Nanobody variants against a carrier domain-containing protein

The target was a carrier domain-containing protein from Alphaproteobacteria.

Target sequence: MVGDGIDVETAVRGVLGDVLGLGDARTAALEPGTPLFGAMPELDSMAVAGLLTELEDRLGIIIDDDEVDGELLESFGALVAFAKAKVAKAA

Starting nanobody, numbered sequentially rather than by an antibody scheme: QLQLVESGGGLVQAGGSLRLSCTASGSTIAMGWFRQGPGKEREFVAVIFVSSGGTYYVDSVKGRFTISRDNAKNTLYLQMNSLKSEDTAVYYCAALGRRRGELDAYWGKGTRVTVSS

Modelled complex:
């Protein structure tokens, strides 16, 4: 467990499900290799803004403007790894 | 508020080329193009991330479209080559920006591209 009793992967999964409106089945099916940006029609420019804002709020982290890149949004695993690193720094 | 103004749309024959432009009124984190064809949902076309210069495209336009940005002019470009009738759409400039600490998405009014066969 990372983030002082917060499971970061579970939180990121929940944010994606909520922001993108995926439904329970698609949300549960997210895997580290699941591609995100460019592969999911639900993840457009507006959804990216909402996604990052909700991650900041739910995880208590700050995402700097210059950290926002396609690599961060490439896959579910990439986003989880980024979030874990940010939570570890904030702790 | 961040304003985005597109230009460069028009009528072109299949196999032809067009260059779209979009000027942003202020700083952006990412800029991109979306399109909405007749009777279709709006779809992602291409994006460039300002910090890294990284670019990403929908598969259907790879090798034919090139996104680029002139940082000094705060202007986004989409070079569209080898155009096909299925590229007919209204093309929207979009940007990700932060204002007063809030991340948000901003959209232009769109520019129409018609590809005739």
């Amino acid at each position: 467990m990372v983030g002082d009793g917060i499971d970061v992967e579970t939180a990121v999964r929940g944010v994606l499900g909520d922001v993108l409106g995926l439904g329970d089945a698609r949300t549960a099916a997210l895997e580290p290799g699941t591609p995100l940006f460019g592969a999911m029609p639900e993840l457009d420019s507006m959804a990216v803004a909402g996604l990052l804002t909700e991650l900041e709020d739910r995880l208590g982290i700050i995402i700097d403007d210059d950290e926002v890149d396609g690599e961060l949004l490439e896959s579910f695993g990439a986003l989880v790894a980024f979030a874990k690193a940010k939570v570890a720094k904030a702790a | 508020q961040l304003q985005l103004v597109e230009s460069g749309g028009g009528l072109v024959q299949a196999g032809g080329s067009l260059r779209l432009s979009c000027t942003a009124s202020g700083s952006t984190i990412a800029m991109g193009w979306f399109r909405q064809g007749p009777g279709k949902e709006r779809e992602f076309v291409a994006v460039i991330f300002v910090s890294s210069g990284g670019t990403y495209y929908v598969d259907s336009v790879k090798g034919r479209f090139t996104i680029s940005r002139d940082n000094a002019k705060n202007t986004l470009y989409l070079q569209m080559n080898s155009l096909k009738s299925e590229d007919t759409a209204v093309y929207y400039c979009a940007a990700l920006g932060r204002r007063r600490g809030e991340l948000d998405a901003y959209w232009g009014k769109g520019t129409r591209v018609t590809v005739s066969s």

All structures and binding outcomes here came from prediction, and none was measured.

The first variant carried Y56→L, just past the binder's CDR2 loop, where the tyrosine rested against target G70. With this edit, the binder was predicted to be on par with the starting design, which remained the template for further edits. The leucine only grazed target F37 and G70, and binder F34 lost its contact with target S45. The aromatic ring apparently contributed little here.

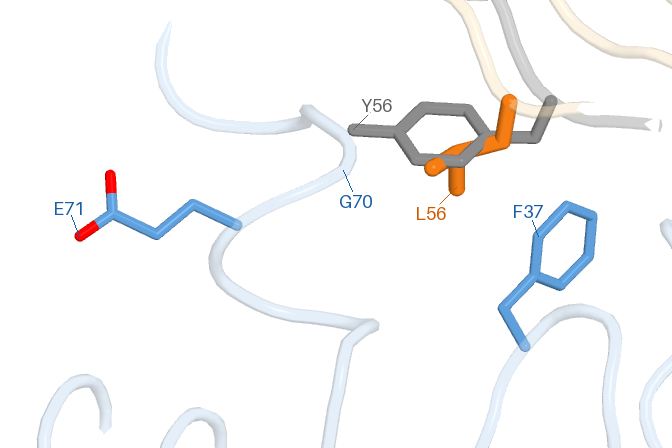
Binder Y56→L, with the old side chain in gray, the new one in orange, and target F37, G70 and E71 in blue. In every panel, a dashed line is a polar contact in that particular model; the text goes by what most predictions agree on, which may be fewer bonds.

The next variant combined F49→N in CDR2 with R98→N in CDR3. Binder F49 lay against target V68, D69, G70 and L73, while R98 formed salt bridges with target E56 and D65 and a hydrogen bond to the I63 backbone. Predicted binding after these edits was greatly reduced, and no reliable pose emerged. Asparagine offers neither a broad nonpolar face nor a positive charge, so either loss could have been responsible.

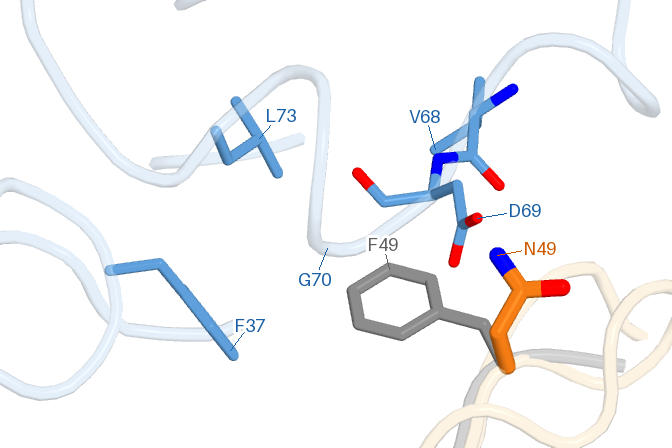
Binder F49→N, laid onto the template's pose, with target F37, V68, D69, G70 and L73.

The edit F49→R alone replaced the ring beside target V68, D69, G70 and L73 with a long, charged side chain. According to the model, this likely diminished binding severely. The binder could not be placed with confidence. Although the acidic target D69 was close by, this position seemed to need nonpolar packing more than a complementary charge.

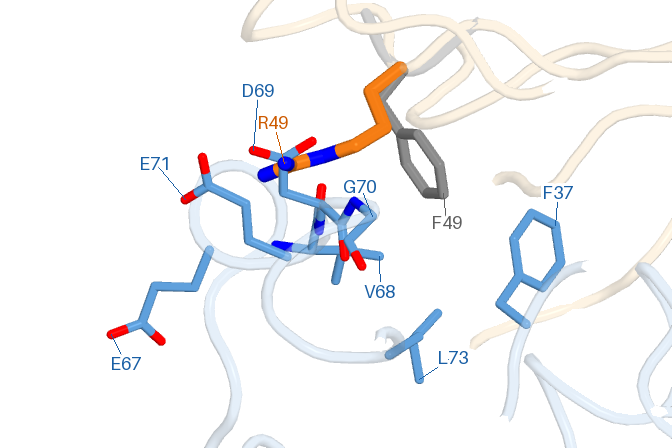
Binder F49→R, laid onto the template's pose, near target F37, V68, D69, G70 and L73.

In CDR3, D104→W replaced a binder aspartate that only brushed target A49. Its predicted effect, relative to the template, was to reduce binding sharply. There was no trustworthy pose, and the slight original contact did not explain the result. The bulky indole may have crowded the interface or changed the shape of the loop.

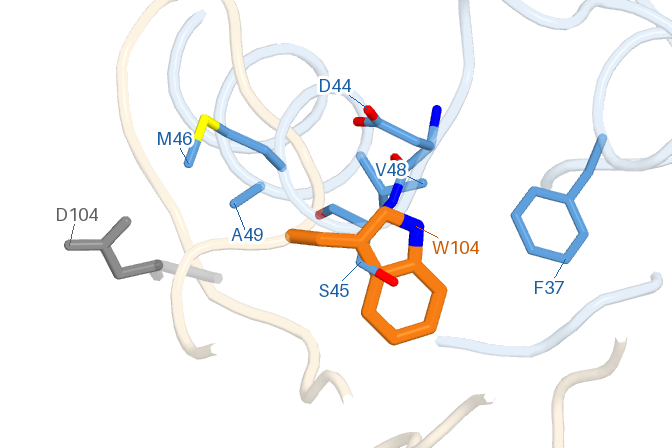
Binder D104→W, laid onto the template's pose, near target S45, M46, V48 and A49.

Another variant paired F49→W with L96→I. Binder F49 covered target V68, D69, G70 and L73, and L96 in CDR3 touched target A49. On this prediction, the pair would make binding stronger, and the variant became the template.

W49 reached target F37 and V48, keeping V68, D69 and G70 but giving up L73. I96 met the helical target residues M46, V48 and A49. Nearby contacts shifted too: binder F34 moved from target S45 to M46, binder F44 and V47 gained S45, and binder F44 and Y56 lost G38 and G70, respectively. A larger ring and a differently branched side chain plausibly fitted this nonpolar surface better, though neither edit could be credited alone.

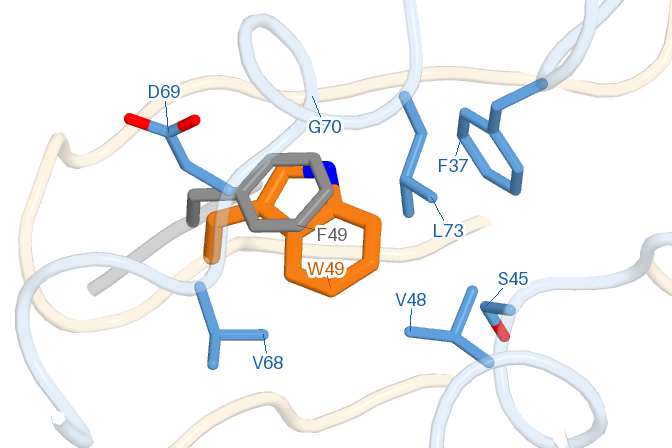
Binder F49→W among target F37, S45, V48, V68, D69, G70 and L73.

The edits S51→K and R98→I came together. Binder S51 touched target D66 and hydrogen-bonded to its backbone, while R98 held target E56, D65 and the I63 backbone. Of the template and this variant, the better predicted binder was the template, by a wide margin. The variant had no dependable pose. Isoleucine could not have kept the salt bridges, but a long lysine in place of a small serine might also have done harm.

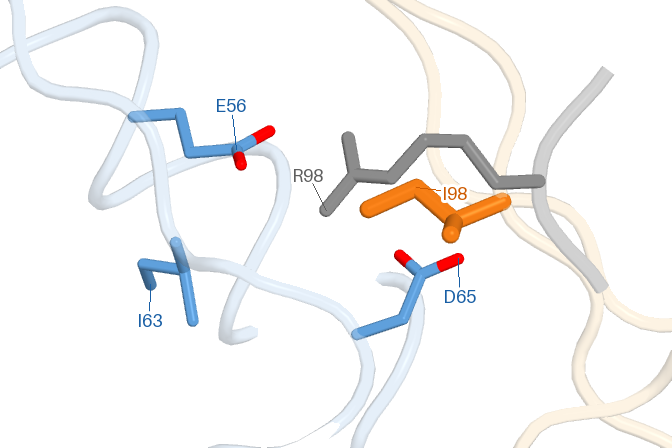
Binder R98→I, laid onto the template's pose, with target E56, I63 and D65.

Next, V47→I and I96→F enlarged two nonpolar binder residues. V47, just before CDR2, sat against target F37 and S45, and I96 against target M46, V48 and A49. With these edits, the nanobody was predicted to be a far poorer binder than the template. Its placement was uncertain. One or both sites may have been overfilled, the rigid phenyl ring being the larger addition.

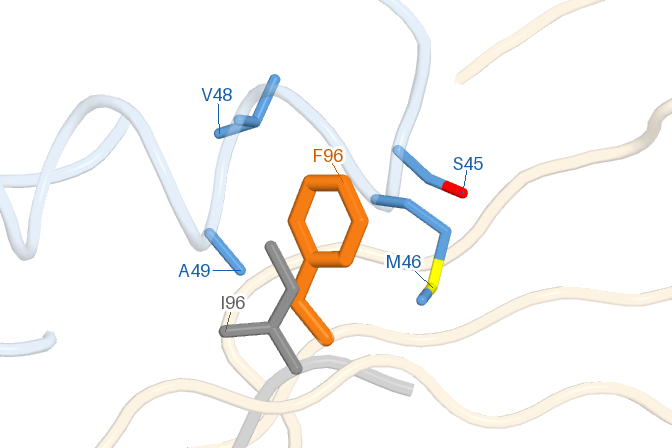
Binder I96→F beside target S45, M46, V48 and A49.

The edit E102→R reversed a charge in CDR3, where the binder's glutamate made only glancing contact with target T53. Computed binding after the edit was improved, and this variant became the template. R102 formed a salt bridge with D57 on a target helix. The likely reason was electrostatic, since a negative side chain near an acidic surface had given way to a positive one long enough to pair with it.

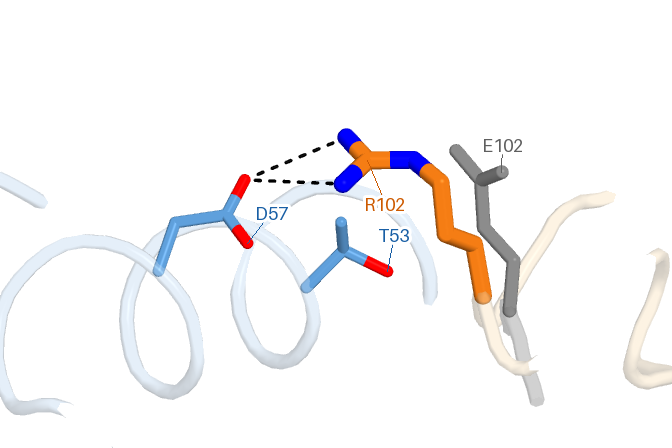
Binder E102→R with target T53 and D57.

The following variant joined I96→M with L103→I. Binder I96 contacted target M46, V48 and A49, while L103 lay against target A49 and L52 and hydrogen-bonded through its backbone to T53. By the model's account, these edits likely had no effect on binding, and they were not kept. Both new residues preserved those contacts, and binder W49 regained target L73. Nonpolar side chains of similar size seemed able to do the same work.

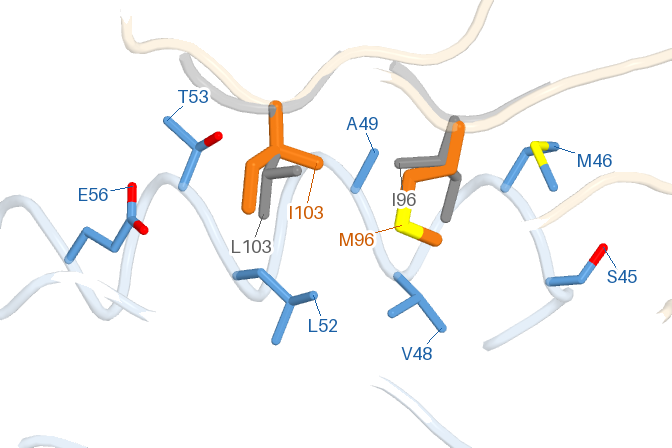
Binder I96→M and L103→I near target M46, V48, A49, L52 and T53.

With I96→D, an acid replaced the binder isoleucine that faced target M46, V48 and A49. The expected effect relative to the template was a large reduction in binding. No convincing complex was obtained. Burying a carboxylate against nonpolar side chains strips away its water without supplying a partner, which probably explained the loss.

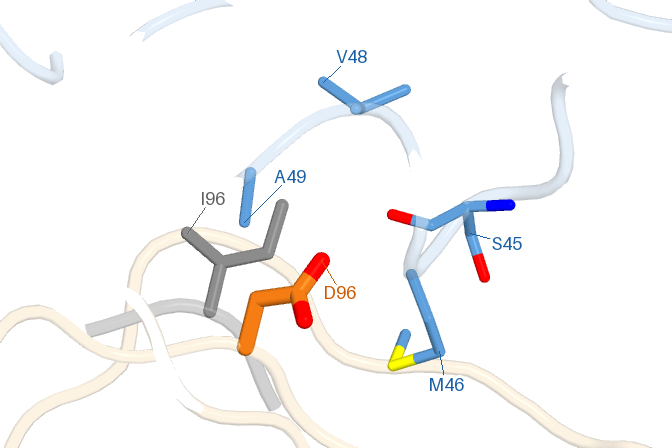
Binder I96→D beside target S45, M46, V48 and A49.

The edit D104→S put a small, neutral residue where the binder's aspartate skimmed target A49. On this prediction, binding would be no different, and the template stayed as it was. Serine made the same faint contact. The charge therefore seemed dispensable, suggesting that the earlier trouble with tryptophan had come from its bulk.

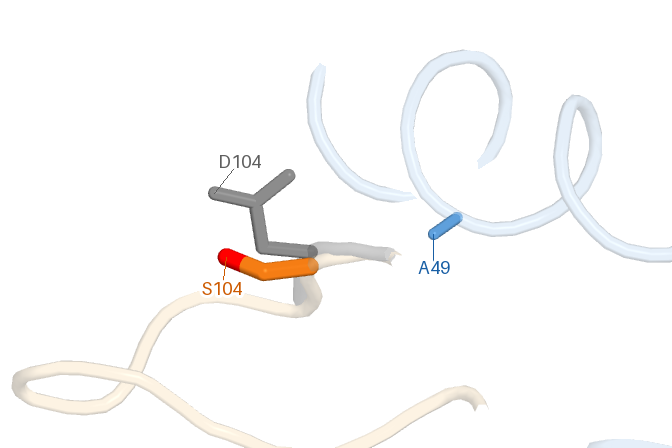
Binder D104→S next to target A49.

In R98→K, one basic residue replaced another at the binder position that bridged target E56 and D65 and bonded to the I63 backbone. Of the two designs, the template was predicted to be the better binder. Lysine kept the D65 salt bridge and the backbone hydrogen bond but lost the bridge to E56. Arginine's broad guanidinium group probably spanned the two acids in a way that lysine's single amino group could not.

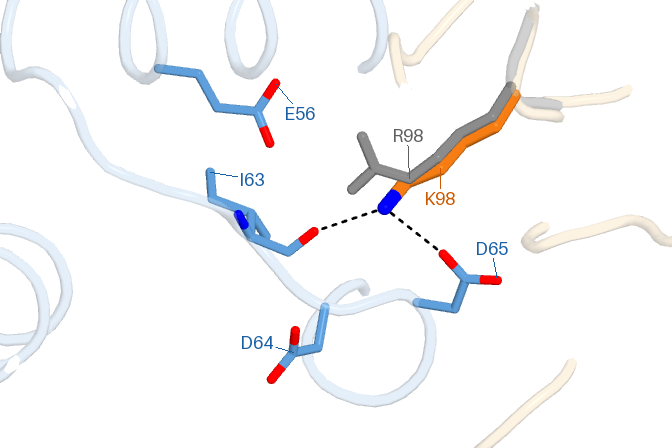
Binder R98→K with target E56, I63, D64 and D65.

The edit S52→P changed a CDR2 serine that, in the template, scarcely reached target D69. The result was predicted to be a much poorer binder. Proline settled against D69. Binder Y56 lost its packing and hydrogen bond with target G38 while gaining G70, and binder F44 gained target F37. These shifts did not readily explain so large a drop. Proline restricts the backbone and lacks an amide hydrogen, so it may have strained the loop.

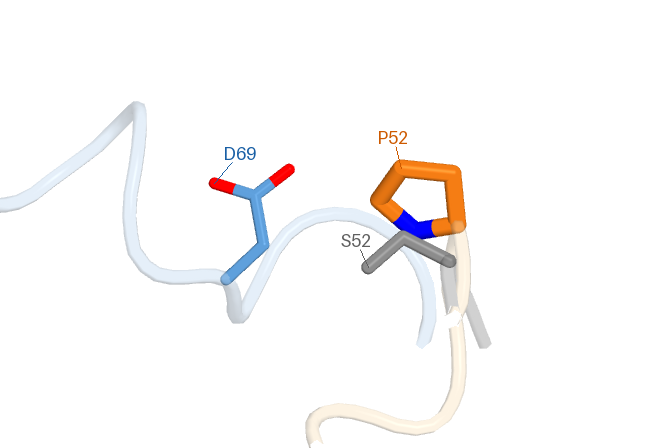
Binder S52→P next to target D69.

With Y56→S, the binder gave up a tyrosine that by then leaned on target F37 and G38 and hydrogen-bonded to the G38 backbone. Modelled binding after the edit was essentially unchanged, and the template was retained. Serine made only a marginal contact with F37. As the leucine variant had suggested, a residue could touch the target and yet apparently add little to binding.

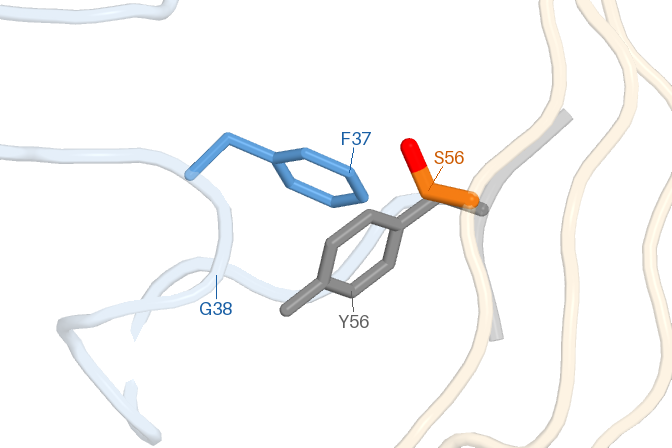
Binder Y56→S with target F37 and G38.

Another variant carried S52→T and R98→Y. Binder S52 lightly touched target D69, and R98 engaged target E56, D65 and the I63 backbone. The model indicated that the pair likely diminished binding greatly, and it gave no settled pose. Losing the arginine's charge was a plausible cause, in line with the other edits at that position, but the effect of threonine was not isolated.

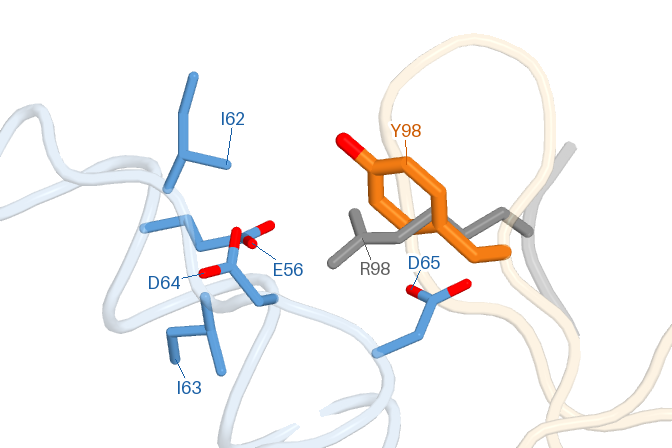
Binder R98→Y, laid onto the template's pose, near target E56, I63, D64 and D65.

The edit L103→F introduced a ring where the binder's leucine met target A49 and L52 and its backbone bonded to T53. Relative to the template, its predicted effect was to improve binding, and it was carried forward. F103 kept those contacts and extended to target E56, I63 and V68. Binder W49 also picked up target L73, and binder R102 came to rest against T53. The ring probably filled space that leucine had left open.

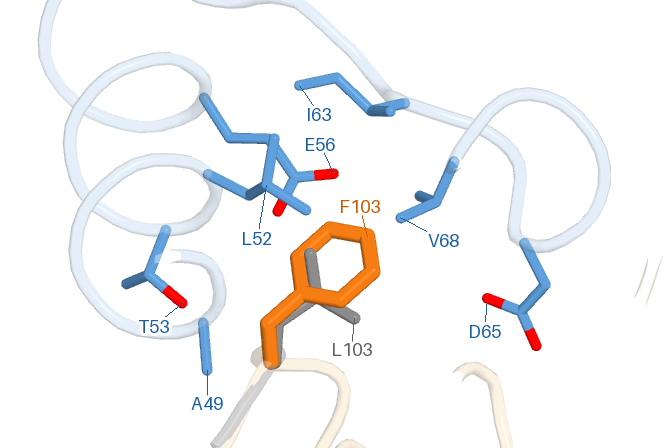
Binder L103→F among target A49, L52, T53, E56, I63 and V68.

In CDR1, I29→Q placed a polar side chain where the binder's isoleucine touched target D65 and V68. Between the template and this variant, neither was predicted to be the better binder, so I29 stayed. Glutamine kept both contacts and added a hydrogen bond to D65. Binder S52 gained one to target D69, while binder W49 lost target L73. The new hydrogen bonds may have done little more than replace bonds to water.

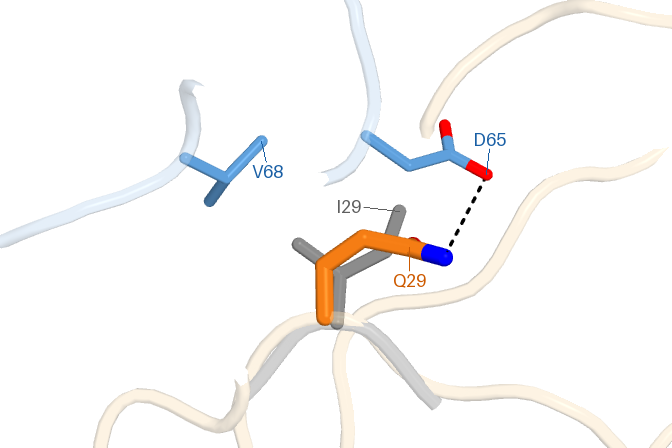
Binder I29→Q with target D65 and V68.

The best design overall carried F49→W, L96→I, E102→R and L103→F. It was predicted to bind far better than the starting nanobody, and its interface was modelled with confidence.

Final sequence: QLQLVESGGGLVQAGGSLRLSCTASGSTIAMGWFRQGPGKEREFVAVIWVSSGGTYYVDSVKGRFTISRDNAKNTLYLQMNSLKSEDTAVYYCAAIGRRRGRFDAYWGKGTRVTVSS

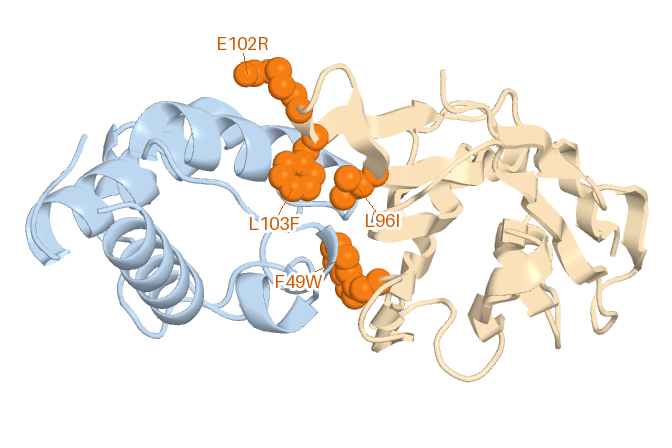
The whole final complex, with the target in pale blue, the binder in pale orange and the side chains that differ from the start as orange spheres.

Taken together, the predictions favored a closely fitted nonpolar center, built from binder positions 49, 96 and 103. Position 49 suited an aromatic ring, with tryptophan reaching from target F37 and V48 to V68 and L73. Position 96 suited a medium-sized nonpolar residue against target M46, V48 and A49, although the gain from isoleucine was never separated from that of W49. At position 103, phenylalanine was favored for its apparent ability to cover target L52, I63 and V68 together.

Beside that center, the predictions favored positive charge facing the target's acids: arginine at binder position 98 for E56 and D65, where even lysine fell short, and arginine at 102 for D57. Binder positions 29 and 56 tolerated the replacements tried, and 104 accepted serine. The models argued against charge at binder positions 49 or 96, replacing R98, tryptophan at 104, proline at 52, and enlarging 47 and 96 together.